The surface that this nanobody covers on HgiEI, a type II restriction enzyme from Herpetosiphon aurantiacus, is built from helices, adjoining loops and short stretches of strand. Its glutamine, asparagine and glutamate side chains offer hydrogen bonds, while leucine, tyrosine and proline provide nonpolar patches.

The target sequence is: MAINPITRNKIKDYLNSFIQQQLSVYRERSLREFQDVDSYLPSLSKDGDLKPFHASLIPASIMRLNRFERSLSTGLGSTFEECTRLIALDHHAVALRNYDIQAALDQAQWAAIDQLISIIDRGLKHQTPSLNQMLEQIQSIPLTGILETHIVRADLYIQRHDGSELFFEIKSPKPNKGQCLEVMQRLLRIYTIKQQSAVPVKAFYAMAYNPWGISRASYRSSNTKKYTDFSNAVVIGQEFWSLIGEPSTYTELLEIYHEVGLAKSAEITQKLLQ

The starting nanobody is: QVQLVETGGGLVQPGGSLRLSCTASGMFFSRYSMNWVRQAPGKGLEWLSGISISGGSTSYADSVKGRFTISRDNAKNTLYLQMNSLQPDDTAVYFCAKIMFQELYGSLDAFDLWGQGTQVTVSS

A model of the two together, with the target as the first chain:
């Protein structure tokens, strides 16, 4: 088993607490029911929750269910980050979240990274990005001799037992253009900095799952394919979780989520559909 | 066009020594960290050693620590591996490599640019 019994129990406890928190927030933020125009229009909401056109067309029970699902979906990202931390601590020499790299590069190298990202942003080339080609351009630029120091942050840093290093940006599997460009810039910065290091390094855009299917071939985000080096920069679902733990980690983690969901099924249904 | 050419392999007795060289062309050699990897018969790639752009930092796999020494001469665009106390288990094709991006998912032992390799055979 890729997830040992102690870590499995920590994940279950965390997910149970997560569901309870989501249900508690749901109970505390009642929807204003639409009974008629004159009673609804004077309504106030401290949290900006009024939706008169939705509420007039759609039953309140459906509105509450939709609100819960959106809140749950937002919070699931945090569950992926915590599960990553818990699993990685059992499989690697070092696992750290929000890891800062302070590094000095020639100012021409920093500028070249920004210029390459600007080229992708402005659509000045018809080819998809290549990390290899971009790194070679950065490393070929004439140096000024003036160093600039910047801090580059990774969402997750792993040092493997053999000393090799992994860097991850853990983001949505359906990014907008800006998110793609931000990640590509960060990956280029990490790779350029790590040319000063003697250990093997990989840096990735990590996606906890594939919304189009199980295999990489089913992935359909046009933004990701257009604005990243999809083949070399992105790890999805089983690919990502295999690096965090083992090849079976993805399946085992999904089974834990399902087990918690089954145990909470009646409570969730009772509280949302009443 | 970027090329890496390994030389210095051969047949050697157990306990012997060899010095491998890797000459780079078509690239700014001094701006890349460089690595030695090997592939034994019927086995996957094994990372052996890495060296920073200046040569000021080096790293070694546990299997070769104390026996192998990586070095570089940036003026000659050349990477070296001094191999001492060679054992039959060191028999492999040896490659120099730089880290580039791969389509192989999750593997850190895959390198994008490497030479044709040089054969090292350790036998009595």
């Amino acid at each position: 088993m890729a997830i040992n019994p102690i870590t499995r129990n920590k994940i279950k406890d965390y997910l149970n607490s997560f569901i309870q928190q989501q249900l508690s927030v749901y109970r505390e933020r009642s929807l204003r029911e639409f009974q008629d125009v004159d009673s609804y229009l004077p309504s106030l909401s401290k949290d900006g929750d009024l939706k008169p056109f939705h509420a007039s067309l759609i039953p309140a029970s459906i509105m509450r269910l939709n609100r819960f699902e959106r809140s749950l979906s937002t919070g699931l990202g945090s569950t992926f980050e915590e599960c990553t931390r818990l699993i990685a601590l059992d499989h690697h020499a070092v696992a750290l979240r929000n890891y800062d790299i302070q590094a000095a590069l020639d100012q021409a190298q920093w500028a070249a990274i920004d210029q390459l990202i600007s080229i992708i942003d402005r659509g000045l080339k018809h080819q998809t990005p290549s990390l290899n080609q971009m790194l070679e351009q950065i490393q070929s630029i004439p140096l000024t001799g003036i160093l600039e120091t910047h801090i580059v942050r990774a969402d997750l840093y792993i040092q493997r037992h053999d000393g090799s290093e992994l860097f991850f940006e853990i983001k949505s599997p359906k990014p907008n253009k800006g998110q793609c460009l931000e990640v590509m810039q960060r990956l280029l910065r990490i790779y350029t900095i790590k040319q000063q290091s003697a250990v093997p390094v990989k840096a990735f855009y990590a996606m906890a799952y594939n919304p189009w299917g199980i295999s990489r071939a089913s992935y359909r985000s046009s933004n990701t394919k257009k604005y990243t080096d999809f083949s070399n920069a992105v790890v999805i679902g089983q690919e990502f979780w295999s690096l965090i733990g083992e090849p079976s980690t993805y399946t085992e983690l999904l089974e834990i989520y399902h087990e918690v969901g089954l145990a909470k099924s009646a409570e969730i249904t009772q509280k949302l559909l009443q | 066009q970027v090329q890496l050419v390994e030389t210095g392999g051969g047949l050697v007795q157990p306990g012997g020594s060899l010095r491998l060289s890797c000459t780079a062309s078509g690239m700014f050699f001094s701006r890349y960290s460089m690595n030695w990897v090997r592939q034994a018969p019927g086995k996957g790639l094994e990372w052996l050693s890495g060296i920073s752009i200046s040569g000021g930092s080096t790293s070694y796999a546990d299997s070769v620590k104390g026996r192998f020494t990586i070095s570089r001469d940036n003026a000659k665009n050349t990477l070296y591996l001094q191999m001492n106390s060679l054992q039959p288990d060191d028999t492999a094709v040896y490659f120099c490599a730089k880290i580039m991006f791969q389509e192989l998912y999750g593997s850190l032992d895959a390198f994008d640019l490497w030479g044709q390799g040089t054969q090292v055979t350790v036998s009595s």

Every structure here is predicted, and every verdict on binding comes from a computed assessment of its interface, with nothing measured. Residues are numbered sequentially along each chain, without an antibody numbering scheme. Each mutant is made from, and compared with, the best design so far, called the incumbent.

What happens when the binder's CDR3 loop receives K98D and L113V, a charge reversal and a shorter hydrophobic side chain? The mutant underperforms in silico, and the start remains the incumbent. Binder Lys98 originally forms a salt bridge with target Glu136, whereas Leu113 has no consistent partner. An aspartate would put one negative charge near another, a plausible cause of the decline. However, the mutant cannot be placed reliably on the target, and the two mutations are not tested separately.

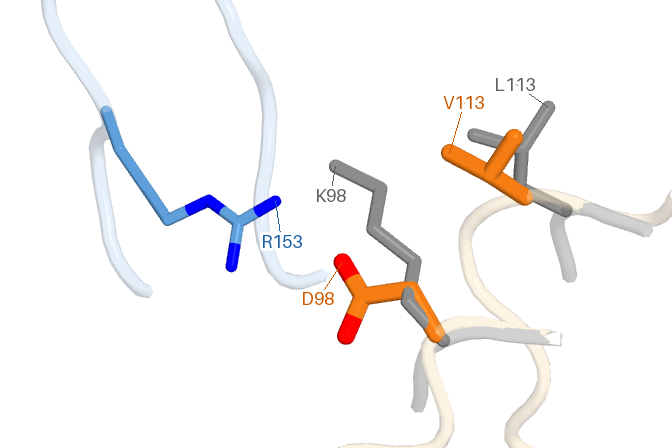
K98D and L113V are shown with target Arg153 and the old binder overlaid on the new pose, with old side chains gray, new ones orange and target residues blue. Dashes in these pictures mark polar contacts in a single prediction; the discussion ignores those that don't recur across predictions.

Can a small threonine stand in for a CDR1 arginine, as in R31T? The modelled interaction gets weaker, so the arginine stays. Binder Arg31 hydrogen-bonds to the backbone of target Gln139 and Ile141, lies against Gln139 and Leu143, and also bonds to Gln139 through its own backbone. The mutant has no dependable pose, but threonine is probably too short to span this network.

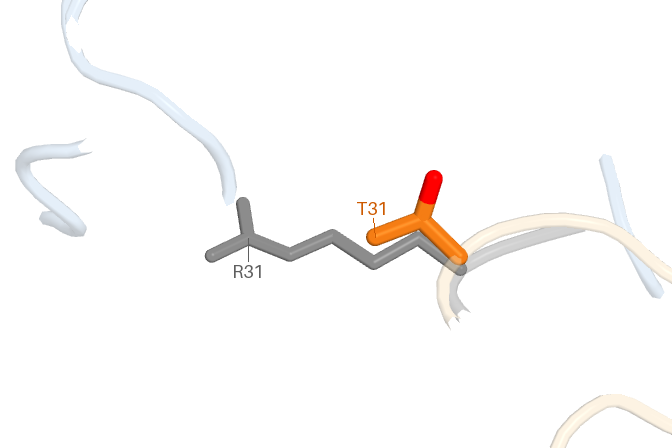
R31T is shown with the old binder overlaid on the new pose and no target residue near enough to draw.

How does the binder fare with two new charges in CDR3, Y105E and L113K? It outperforms the incumbent in silico, and both mutations are carried forward. Neither position touches the target consistently, before or after. Elsewhere in the loop, binder Ile99 now rests against target Asn132, and binder Met100 against target Pro200. The loop may settle differently, but direct contacts do not explain the gain or show which mutation matters.

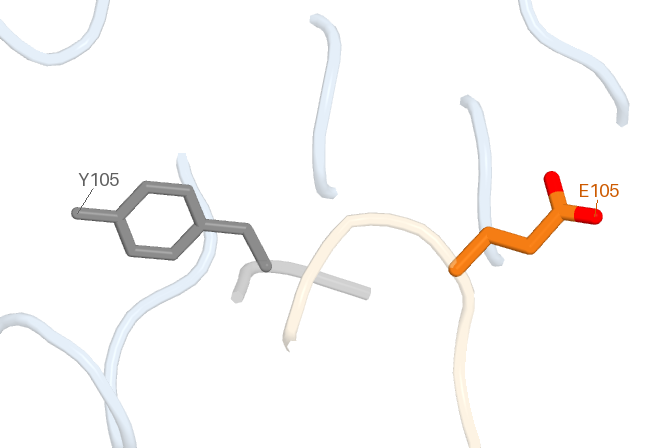
Y105E appears with the old binder superimposed on the new pose and no target residue within drawing range.

What if R31H in CDR1 is paired with I53N in CDR2? The modelled interaction becomes far weaker, and both are discarded. In the incumbent, Arg31 holds its network around target Gln139, while binder Ile53 leans on target Gln195. Histidine lacks arginine's reach and is usually uncharged, so it may fail much as threonine does. With no trustworthy pose for the mutant, the asparagine's share is unknown.

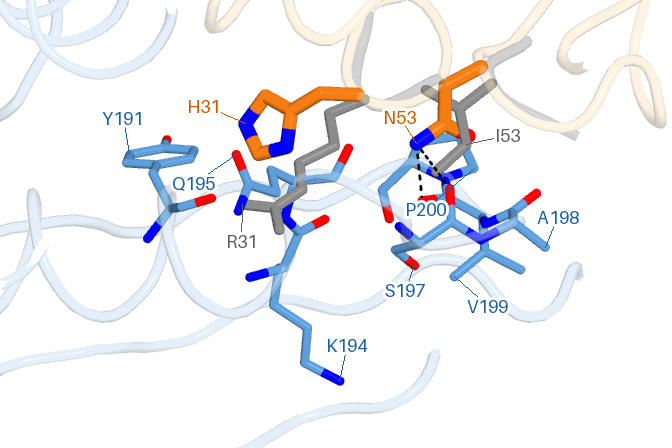
R31H and I53N are shown with target Tyr191, Lys194, Gln195 and Ser197 through Pro200, the old binder overlaid on the new pose.

Does extra bulk, from S57I in CDR2 and E103W in CDR3, make a difference? This mutant performs about the same in silico, and the incumbent stands. Binder Ile57 sits against target Ala198, which the serine only grazes. Binder Glu103 lies near the like charge of target Asp162, whereas Trp103 contacts target Phe204, Val235, Glu239 and Leu243 and hydrogen-bonds to Glu239.

The rest of CDR3 rearranges its contacts too. Binder Ile99 trades target Asn132 for Tyr191 and Gln195, and binder Phe101 reaches target Leu135, but binder Met100 and Leu104 let go of target Pro200 and Phe204, respectively. Gains and losses may cancel, so a well-connected new side chain need not improve the whole interface.

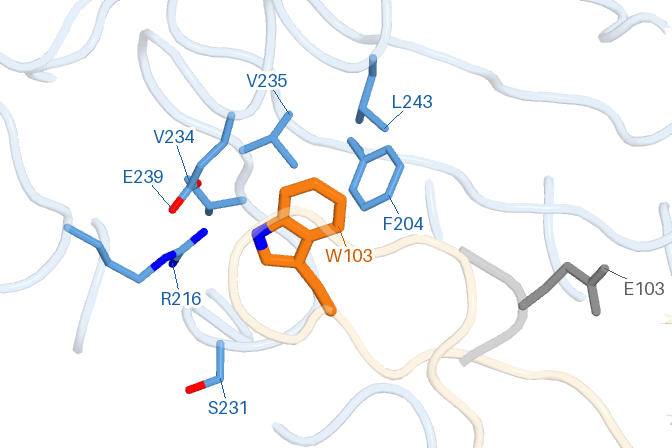
E103W is shown among target residues including Phe204, Val235, Glu239 and Leu243, with the old binder overlaid on the new pose.

What comes of putting glutamine in both CDR1 and CDR2, with F28Q and I53Q? The mutant underperforms by a wide margin in silico and is set aside. The incumbent's Phe28 rests on target Ser140 and its Ile53 on target Gln195, while the mutant's placement is uncertain. Long, flexible glutamines may give up that packing without finding well-placed hydrogen bonds in return.

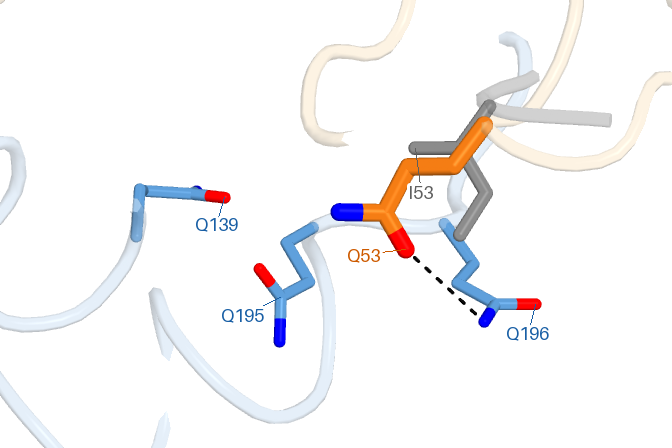
I53Q is shown with target Gln139, Gln195 and Gln196.

And if the same positions take hydroxyl side chains, through F28T and I53S? The modelled interaction gets much stronger, making this mutant the incumbent. Where Phe28 lay on target Ser140, binder Thr28 hydrogen-bonds to target Glu136 through both backbone and side chain, and touches Gln139. Binder Ser53 replaces simple packing on target Gln195 with hydrogen bonds to that residue's backbone, from its own backbone and its hydroxyl. Binder Ser52 also meets target Gln196, although binder Ile99 leaves target Asn132.

Short polar side chains plausibly let the loops come close enough for their backbones to bond, which glutamine may not allow. The credit belongs to the pair, since neither mutation is tried alone.

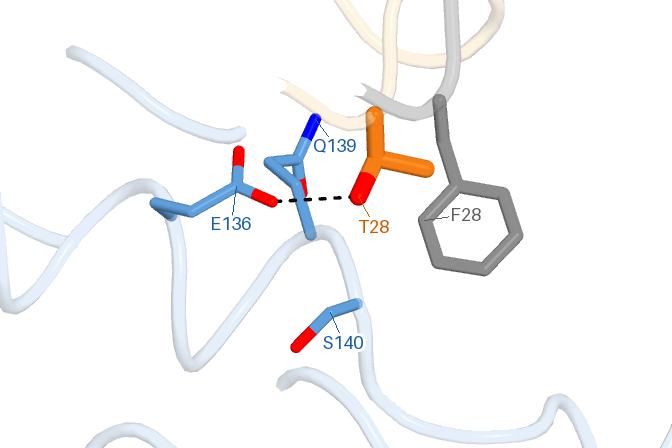
F28T is shown with target Glu136, Gln139 and Ser140.

What is the effect of M27N in CDR1 together with the CDR3 charge reversal D109R? The result is a weaker modelled interaction, and neither is kept. Binder Asp109 forms a salt bridge with target Arg160, while Arg109 merely brushes target Lys202, another positive residue. Binder Asn27 lacks even methionine's faint contact with target Glu136. Elsewhere, binder Tyr32 and Ile99 gain contact with target Gln195, and binder Phe101 with target Leu135, but binder Thr28 and Ser52 slip off target Gln139 and Gln196. The lost salt bridge is a likely, though unproven, cause.

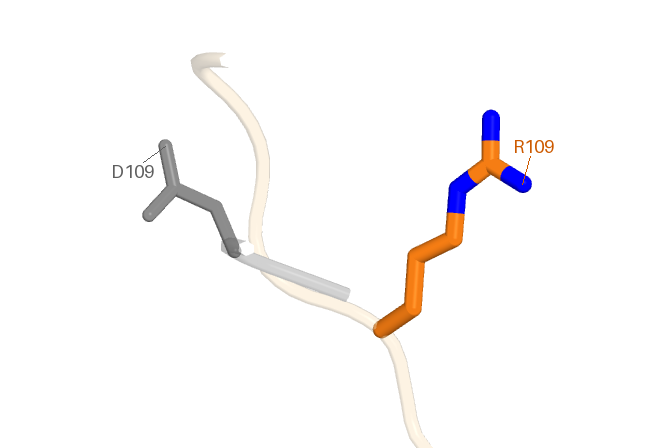
D109R is shown with the old binder overlaid on the new pose and no target residue close enough to include.

Does adding one hydroxyl to CDR3, with F111Y, matter? The modelled interaction is essentially unchanged, so phenylalanine is retained. Binder Phe111 lies against target Pro200, whereas Tyr111 has no lasting contact. Meanwhile, binder Lys98 gains a hydrogen bond to target Asn132, and the backbones of binder Met100 and Phe101 bond to target Lys202, perhaps offsetting the lost packing.

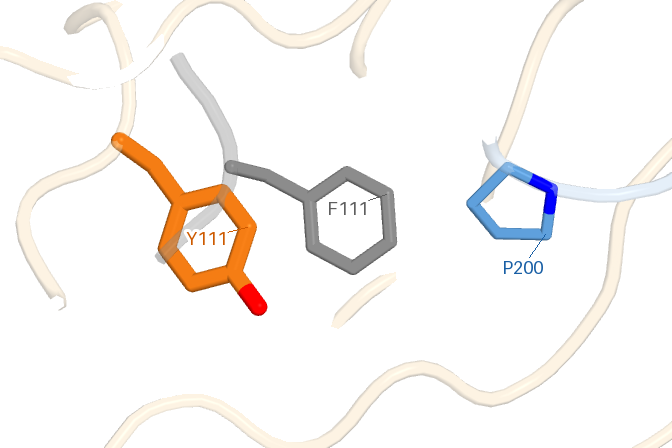
F111Y is shown with target Pro200.

How do R31I in CDR1 and S53H in CDR2 work together? In silico they underperform severely, leaving the incumbent in place. No reliable pose emerges, so the explanation rests on what is removed. Isoleucine cannot reproduce the side-chain hydrogen bond from binder Arg31 to the backbone of target Gln139. A histidine ring may also be too large for the close approach of binder Ser53 to target Gln195.

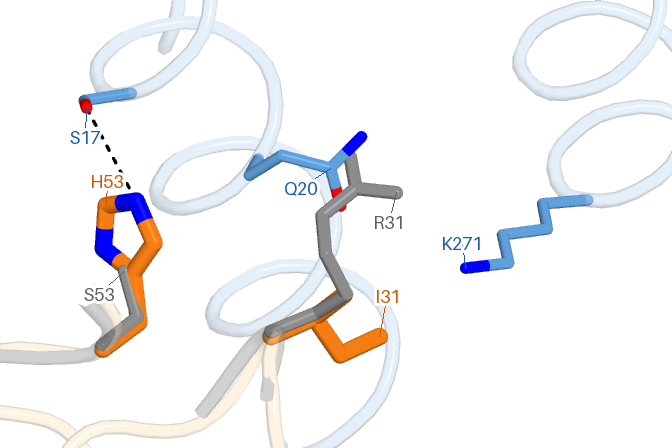
R31I and S53H are shown with target Ser17, Gln20 and Lys271, the old binder overlaid on the new pose.

What follows when methionines in CDR1 and CDR3 turn aromatic, with M27F and M100F? The mutant slightly outperforms the incumbent in silico and takes its place. Binder Phe27, like the methionine, only skims target Glu136. Binder Phe100 keeps a marginal contact with target Asn132 but not with Lys202, and binder Thr28 stops touching target Gln139. These contacts do not account for the small gain.

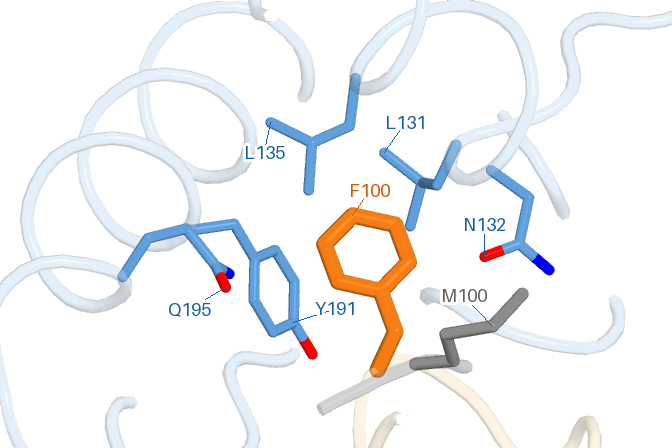
M100F is shown with target Leu131, Asn132, Leu135, Tyr191 and Gln195.

What about adding a methyl in CDR1 and a hydroxyl in CDR3, through S33T and F101Y? The modelled interaction weakens sharply, and both are dropped. Binder Ser33 nestles against target Gln195, bonding through backbone and side chain, while binder Phe101 sits among target Leu131, Asn132, Tyr191 and Asn232. Either site may have little tolerance for a change of shape, but the mutant's pose is too uncertain to say which.

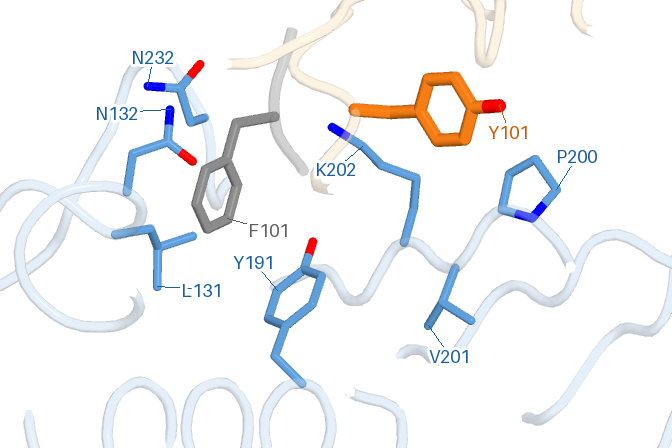
F101Y is shown with target residues including Leu131, Asn132, Tyr191 and Asn232.

Where do two flexible side chains, from T28Q in CDR1 and F101M in CDR3, leave the design? It underperforms heavily in silico, and the incumbent is unchanged. The mutant cannot be positioned with confidence. Glutamine removes the hydroxyl that binder Thr28 offers target Glu136, and methionine, though hydrophobic, lacks the flat ring that binder Phe101 sets against target Leu131 and Tyr191. Either loss could contribute.

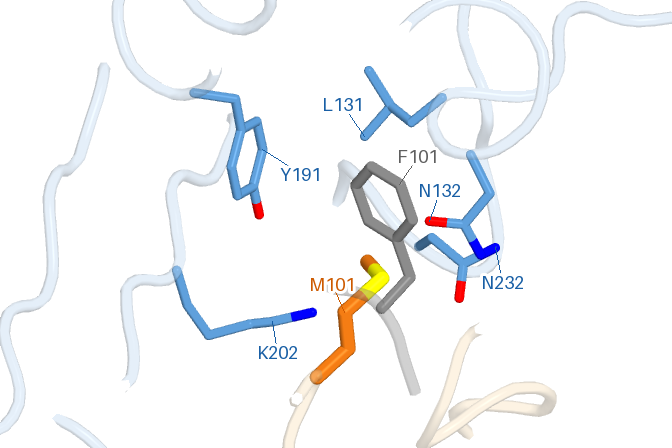
F101M is shown with target Leu131, Asn132, Tyr191, Lys202 and Asn232.

How does CDR3 respond to F101L combined with D112H? A far weaker modelled interaction results, and the mutant is not adopted. Leucine may fill the site of binder Phe101 incompletely, while histidine replaces binder Asp112, which hydrogen-bonds to target Asn132 at the same site. Without a credible pose or single mutants, these effects cannot be separated.

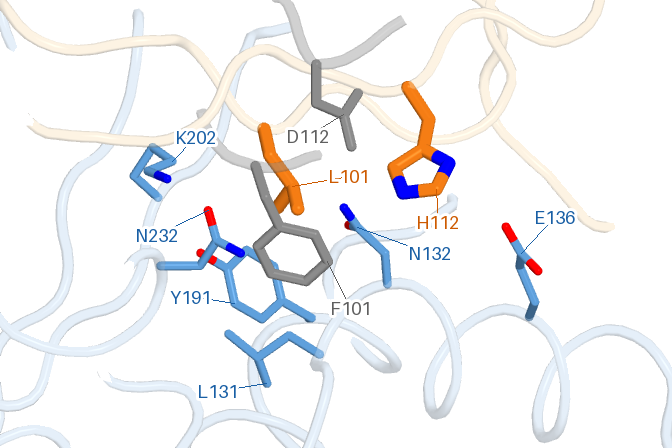
F101L and D112H are shown with target Leu131, Asn132, Glu136, Tyr191, Lys202 and Asn232.

The best design overall carries M27F, F28T, I53S, M100F, Y105E and L113K. It far outperforms the start in silico, and its interface is predicted with confidence.

Its sequence is: QVQLVETGGGLVQPGGSLRLSCTASGFTFSRYSMNWVRQAPGKGLEWLSGISSSGGSTSYADSVKGRFTISRDNAKNTLYLQMNSLQPDDTAVYFCAKIFFQELEGSLDAFDKWGQGTQVTVSS

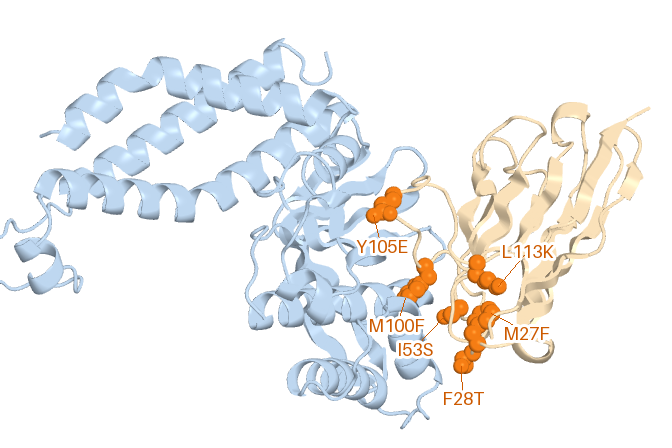
The whole final complex is shown with the target pale blue, the binder pale orange and side chains that differ from the start as orange spheres.

Against this target, the predictions favor short hydroxyl side chains at binder positions 28, 33 and 53, with Thr28 bonding to target Glu136 and the two serines to target Gln195. They favor a long hydrogen-bond donor, arginine, at binder position 31 to reach the backbone of target Gln139 and Ile141, with binder Tyr32 alongside on target Leu135, Glu136 and Gln139. In CDR3 they favor Phe101 against target Leu131 and Tyr191, and Asp112 bonding to target Asn132. Further nonpolar contact comes from binder Trp47 and Ile99 on target Pro200, and binder Leu104 on target Phe204 and Val235.

The predictions disfavor replacing binder Arg31, the only loss shown by a single mutation. On the less direct evidence of paired mutations, they also disfavor reversing the charge of binder Lys98 or Asp109, putting glutamine at position 28, using larger polar residues at 33 or 53, and exchanging Phe101 even for a close chemical relative.